Minibinder mutations against a putative pre-16S rRNA nuclease

The target is a putative pre-16S rRNA nuclease from Gammaproteobacteria.

Target sequence: MPNTAKPRLIMAFDFGSKRHGAALGNELTRTVNPLTEIPAKDGIPAWEILDKLIKEWQPDAFVVGLPLDEDLAETPLSLRARKFARRLFGRYGKACYGMNERGSTRVAKEIVKRQGGHKGNFSQDPVDRLAAAVILDEWLQLNPKGDSVYLKQIAGPNFIKN

Starting binder sequence: SPFTIVREGGEPLILTPDYIESLSIEELRELLKDPRVVQAAKELAAAVNDPKTLRDMLKKFEEVGENSGEIIAAIRKRLAEVEQ

This is the structural model for those sequences.
Amino acid sequence: MPNTAKPRLIMAFDFGSKRHGAALGNELTRTVNPLTEIPAKDGIPAWEILDKLIKEWQPDAFVVGLPLDEDLAETPLSLRARKFARRLFGRYGKACYGMNERGSTRVAKEIVKRQGGHKGNFSQDPVDRLAAAVILDEWLQLNPKGDSVYLKQIAGPNFIKN
Amino acid sequence: SPFTIVREGGEPLILTPDYIESLSIEELRELLKDPRVVQAAKELAAAVNDPKTLRDMLKKFEEVGENSGEIIAAIRKRLAEVEQ
């Protein structure tokens, strides 16, 4: 059977009170690219900026990083990230998946340093933009065949609270 | 600056214009044997806005030759976009 469906584009967010990092990934190619940051006020994004981004890329689904604690328990920030996911579903009608992002900024820094080799940091890219991209890369790793039905929605048409 | 994350051999690789410039021609040629890296380089090229960076990338991929054709096309397309 040929795959006649378009590859899904996934937009991921590194949720924050004052801004959201963003990244875009393709489930077929498994590549991830950064997007512009979204300003936020008390965790509520600048909707006009986000609307333009969604219109441009037309993502098929969202991933929202969940800053859980070391015991994988919710934090005040992770609860706000879950609320952001519900807002995304309410506004755009697309499924939202969660990704445990514990320490994603630190992981991003470690990758940059490792790749920079013997000279240390060879990139000037903002680490915050890397955090959203790392979240999405890790989420794609959990679904290597591009089938997201096995990943739990945190908001969306098939959300089931357990 | 633009970057593209791609997994090569299970490990994440952050592809940037600076990283590409830091590689020898032989190192870059070896990296481009992986079609996932070729795709990532194409996506990176589409995100670069600086014409000088694009021209430096173009020269390097032209020197590599092998597996570079789609990347070269992407760079030339992007040059046309940013110089209009």
């Amino acid at each position: 059977m040929p795959n006649t469906a378009k590859p899904r584009l996934i937009m991921a967010f590194d949720f924050g009170s004052k801004r959201h990092g963003a990244a875009l990934g393709n489930e077929l190619t498994r590549t991830v690219n950064p997007l512009t940051e979204i300003p936020a006020k008390d965790g509520i994004p600048a909707w006009e900026i986000l609307d333009k981004l969604i219109k441009e890329w037309q993502p098929d689904a969202f991933v929202v990083g969940l800053p859980l604690d070391e015991d994988l328990a919710e934090t005040p920030l992770s609860l706000r990230a879950r609320k952001f996911a519900r807002r995304l579903f309410g506004r755009y009608g697309k499924a939202c998946y969660g990704m445990n992002e514990r320490g994603s900024t630190r992981v991003a820094k470690e990758i940059v340093k490792r790749q920079g080799g013997h000279k240390g940091n060879f990139s000037q890219d903002p680490v915050d933009r890397l955090a959203a991209a790392v979240i999405l890369d890790e989420w794609l790793q959990l679904n290597p065949k591009g089938d997201s039905v096995y990943l739990k929605q945190i908001a969306g048409p098939n959300f089931i609270k357990n | 600056s633009p970057f593209t994350i791609v997994r090569e051999g299970g490990e994440p690789l952050i592809l940037t214009p600076d990283y590409i410039e830091s590689l020898s021609i032989e190192e870059l040629r070896e990296l481009l044997k992986d079609p996932r890296v070729v795709q990532a380089a194409k996506e990176l090229a589409a995100a670069v806005n600086d014409p000088k960076t694009l021209r430096d990338m173009l020269k390097k991929f032209e020197e590599v030759g092998e597996n570079s054709g789609e990347i070269i096309a992407a760079i030339r397309k992007r040059l046309a976009e940013v110089e209009q």

All structures here are computed, so every effect on binding is a prediction rather than a measurement.

1. V6T/E43S is expected to be a far weaker binder than the starting design. Binder V6, in the first strand, rests against target T31, while E43, in the binder's third helix, hydrogen bonds to target T31 and N33. The variant has no reliable bound model. Serine may be too short to make those bonds, but this variant cannot separate the two mutations.

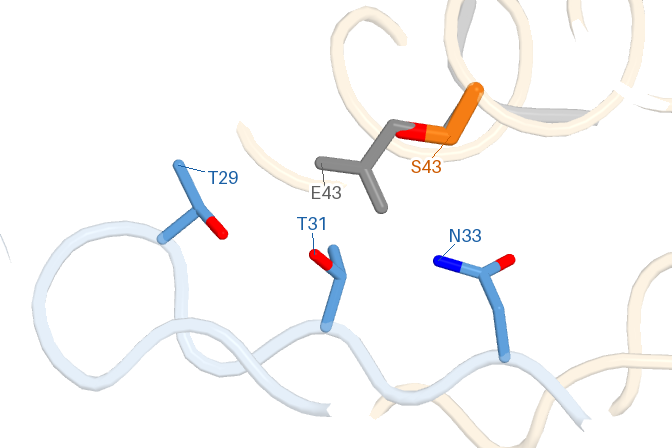
E43S with the variant laid onto the earlier design's pose, showing the old side chain in gray, the new one in orange and target T29, T31 and N33 in blue. In every panel, a dashed line is a polar contact in that particular model; only those that persist from model to model count as bonds in the text.

2. With E43A alone, predicted affinity falls steeply. Alanine has no carboxylate to accept hydrogen bonds from target T31 and N33, and the binder can no longer be placed with confidence. This suggests that the glutamate is an important polar anchor.

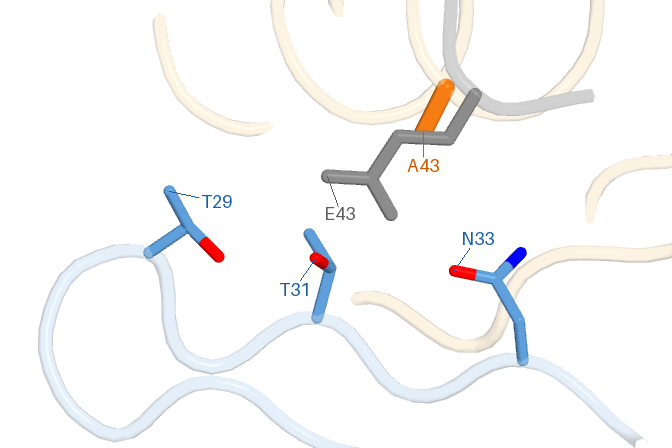
E43A beside target T29, T31 and N33.

3. I5T/E43D is computed to be highly unfavorable. Binder I5 pairs its backbone with that of target V32 and lays its side chain against A133, V134 and D137 on a target helix. No dependable pose emerges for the variant. Threonine offers less nonpolar surface and aspartate has less reach than glutamate, so either mutation could be responsible.

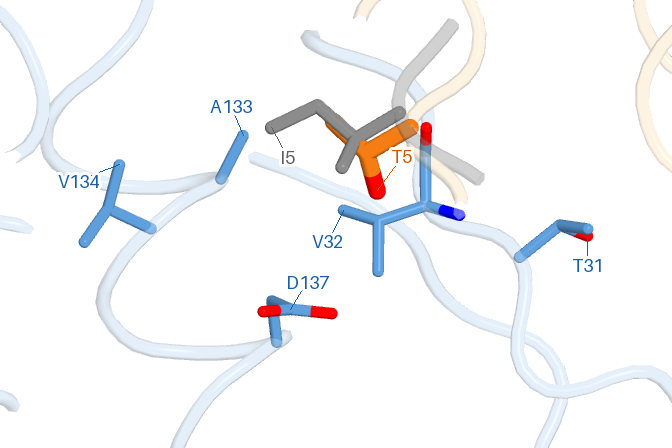
I5T among target T31, V32, A133, V134 and D137.

4. Predicted binding is greatly reduced by Y19K. The tyrosine, in the binder's first helix, lies against target Q115, and with lysine the binding mode becomes uncertain. A flexible, charged chain is probably a poor substitute for the broad face of the ring.

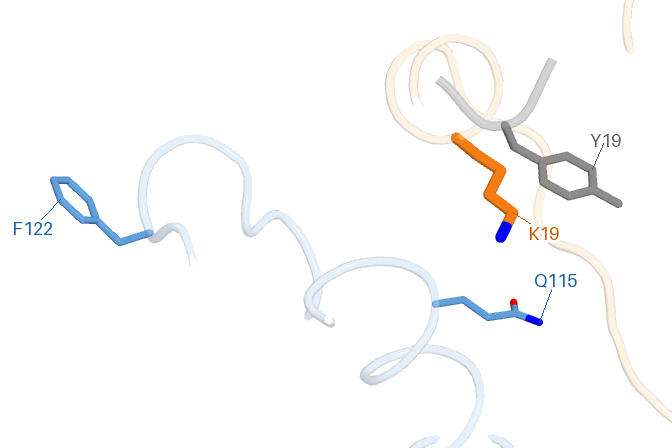
Y19K near target Q115 and F122.

5. F3L is expected to be a much weaker binder. From the binder's N-terminal loop, F3 touches target P34, R129, L130 and A133. Leucine still meets P34 and L130 but loses R129 and A133, which suggests that this site needs the size of the ring as well as its hydrophobicity.

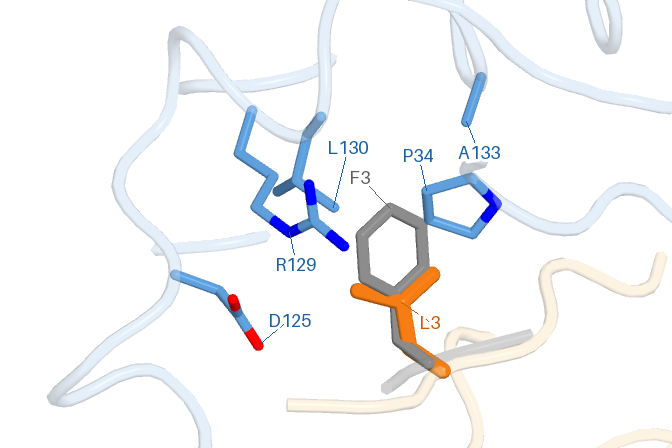
F3L with target P34, D125, R129, L130 and A133.

6. Predicted affinity falls sharply with F3V. Valine is smaller than leucine and presumably covers even less of the surface between target P34 and A133. This time the model does not settle on a bound arrangement.

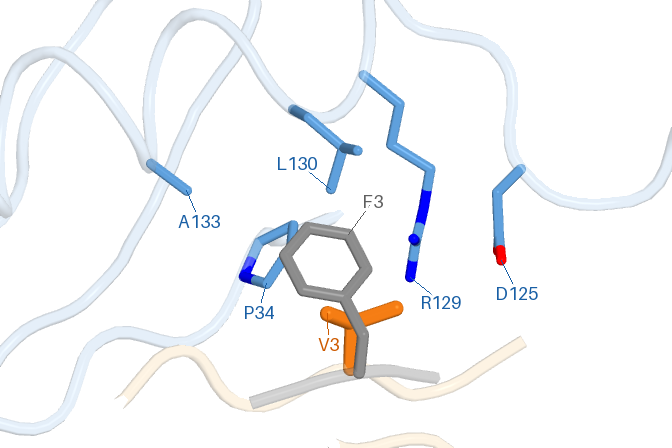
F3V with target P34, D125, R129, L130 and A133.

7. L13S is computed to be strongly unfavorable. Binder L13, in the second strand, only grazes target Q115, yet the serine variant cannot be positioned reliably. So slight a contact does not explain the loss. The leucine may instead help hold the binder's own strands in shape.

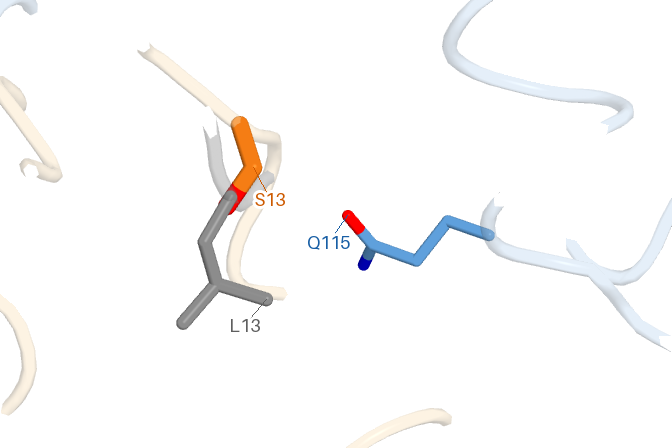
L13S near target Q115, with the variant laid onto the earlier design's pose.

8. For L13N/R36E, predicted binding is greatly reduced. Binder R36, in the third helix, has no lasting contact with the target, L13 has very little, and the variant's pose is uncertain. The result fits a structural need for a nonpolar residue at binder position 13, although the charge reversal may also contribute.

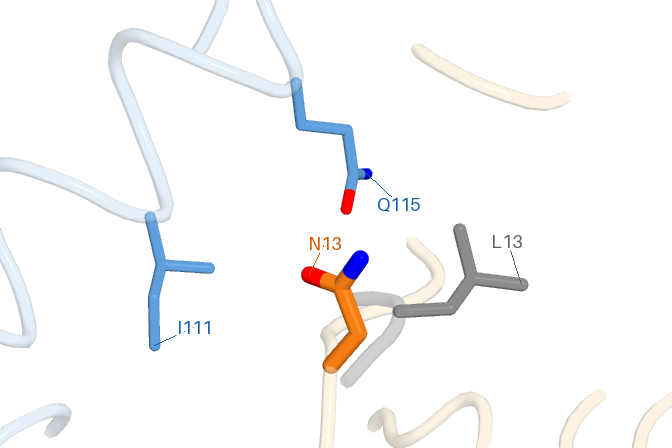
L13N near target I111 and Q115, with the variant superimposed on the earlier design's pose.

9. V6I is expected to be a weaker binder. Isoleucine sits against target T31 just as valine does, so its extra carbon gains no new partner, and the contacts do not explain the decline. The starting sequence remains the working design.

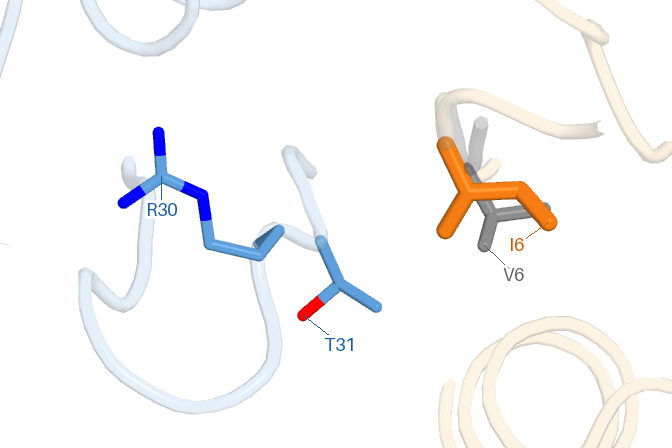
V6I beside target R30 and T31.

10. Predicted affinity rises with I14L. In the binder's second strand, I14 touches target I111 and L130 and makes a backbone hydrogen bond to target Q115. Leucine keeps all of these and also reaches target F122. Moving the branch farther from the backbone seems to suit this hydrophobic patch without adding bulk. The variant becomes the working design.

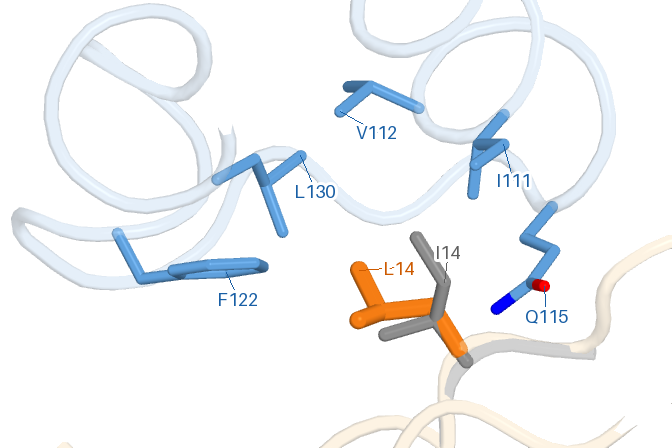
I14L among target I111, V112, Q115, F122 and L130.

11. I71V leaves predicted binding essentially unchanged. The position lies in the binder's fifth helix, where neither side chain engages the target steadily. Elsewhere, a contact between binder T16 and target F122 disappears at no evident cost. The working design keeps I71.

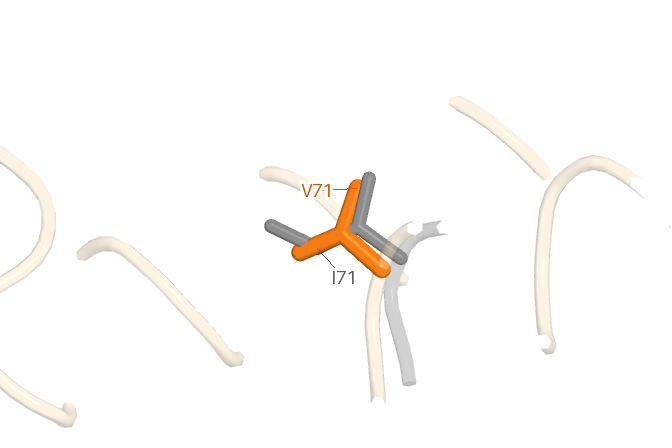
I71V, with no target residue close enough to be drawn.

12. I5R is computed to be highly unfavorable. The isoleucine's contacts with target A133, V134 and D137 give way to an unresolved binding mode. Arginine could in principle pair with D137, but its long, charged side chain probably fits badly against the nonpolar A133 and V134.

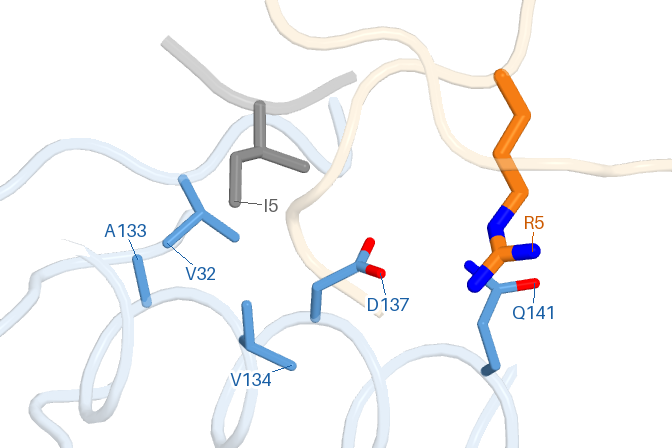
I5R with target V32, A133, V134, D137 and Q141, the variant laid onto the earlier design's pose.

13. S1W/D18V is expected to be a far weaker binder. The backbone of binder S1 hydrogen bonds to target R129, whereas tryptophan merely brushes target P34 and R129. In the binder's first helix, D18 has no steady partner on the target, and valine gains contacts with target G120 and N121. The lost bond may outweigh that gain, or the valine may itself be harmful, since neither mutation is tested alone.

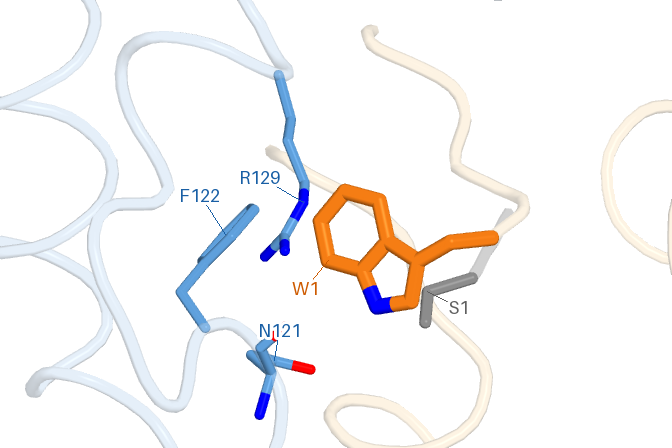
S1W with target N121, F122 and R129.

14. With V6L, predicted affinity falls a long way. Valine's steady contact with target T31 is replaced by glancing ones with target R30 and T31. Given the milder loss with isoleucine, this strand position appears to prefer a compact, beta-branched side chain. Threonine has that shape too, but it is polar and appears only alongside E43S.

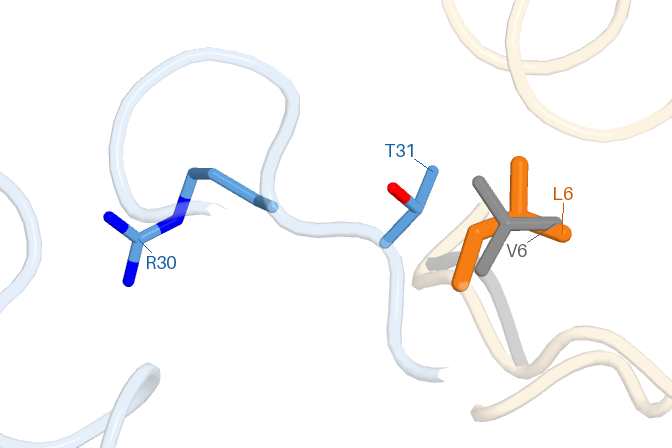
V6L beside target R30 and T31.

15. Predicted binding is sharply reduced by R7K. Binder R7, in the first strand, forms a salt bridge with target D137 and leans against target Q141. Lysine preserves the charge, yet no trustworthy complex results. The longer reach and flat, hydrogen-bonding guanidinium group of arginine probably matter here.

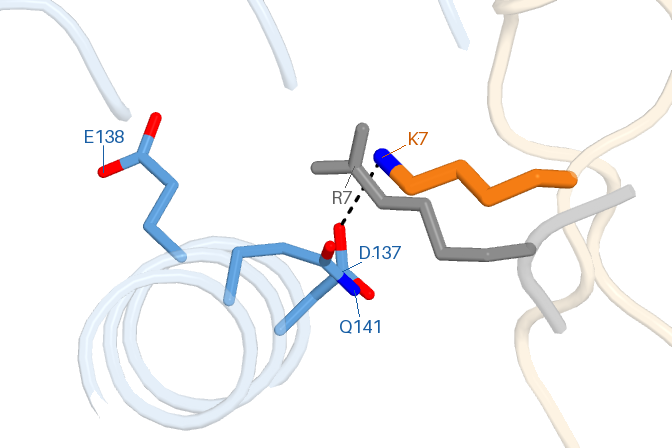
R7K with target D137, E138 and Q141.

16. I5L/E21Q is computed to be favorable. Leucine retains the backbone hydrogen bond with target V32 and the contacts with target A133, V134 and D137. Position 21, in the binder's first helix, has no persistent target contact before or after. Leucine may fit the nonpolar surface more comfortably, but the partners are unchanged and neither mutation can be credited alone. Both join I14L in the working design.

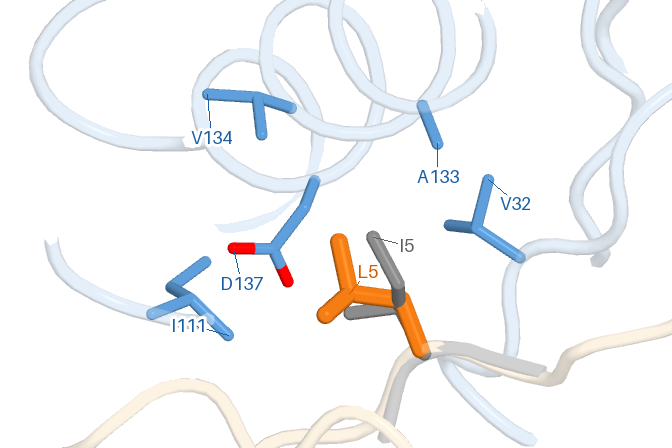
I5L among target V32, I111, A133, V134 and D137.

17. Predicted binding is improved by E8Y. Neither glutamate nor tyrosine at this position in the binder's first strand holds a contact with the target. Neighboring R7 loses some close packing against target D137 but keeps the salt bridge. These contacts do not account for the gain, though tyrosine's preference for strands might steady the binder. The mutation is carried forward.

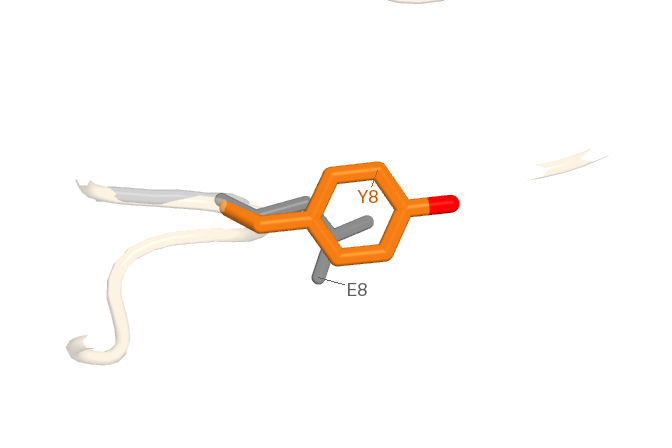
E8Y, with no target residue near enough to be shown.

The best design overall carries I5L/E8Y/I14L/E21Q. It is expected to be a much stronger binder than the starting design, and its interface is modeled with confidence.

Final binder sequence: SPFTLVRYGGEPLLLTPDYIQSLSIEELRELLKDPRVVQAAKELAAAVNDPKTLRDMLKKFEEVGENSGEIIAAIRKRLAEVEQ

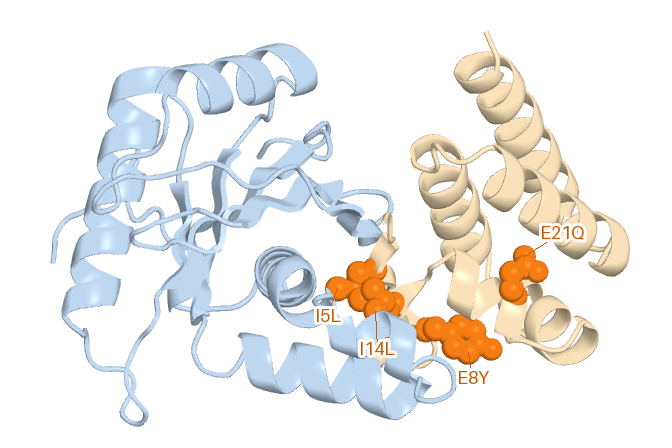
The whole final complex, with the target in pale blue, the binder in pale orange and the side chains that differ from the start as orange spheres.

The predictions favor a binder whose first strand pairs with the target backbone at V32, with closely fitted hydrophobic side chains around it. Binder position 3 does best with phenylalanine spanning target P34, R129, L130 and A133. Position 5 suits leucine or isoleucine against target A133 and V134, and position 6 suits valine against target T31. On the binder's second strand, leucine at position 14 covers target I111, F122 and L130.

The favored polar anchors are binder E43, bonded to target T31 and N33, and binder R7, paired with target D137. The ring of binder Y19 lies against target Q115 and H118. Binder T4, P12, T16 and Q39 also touch the target, but their preferences are untested. Leucine at binder position 13 and tyrosine at position 8 are favored despite little or no direct contact.

The predictions argue against shrinking binder F3 or E43, enlarging V6, making position 5 or 13 polar or charged, and putting lysine in place of R7 or Y19.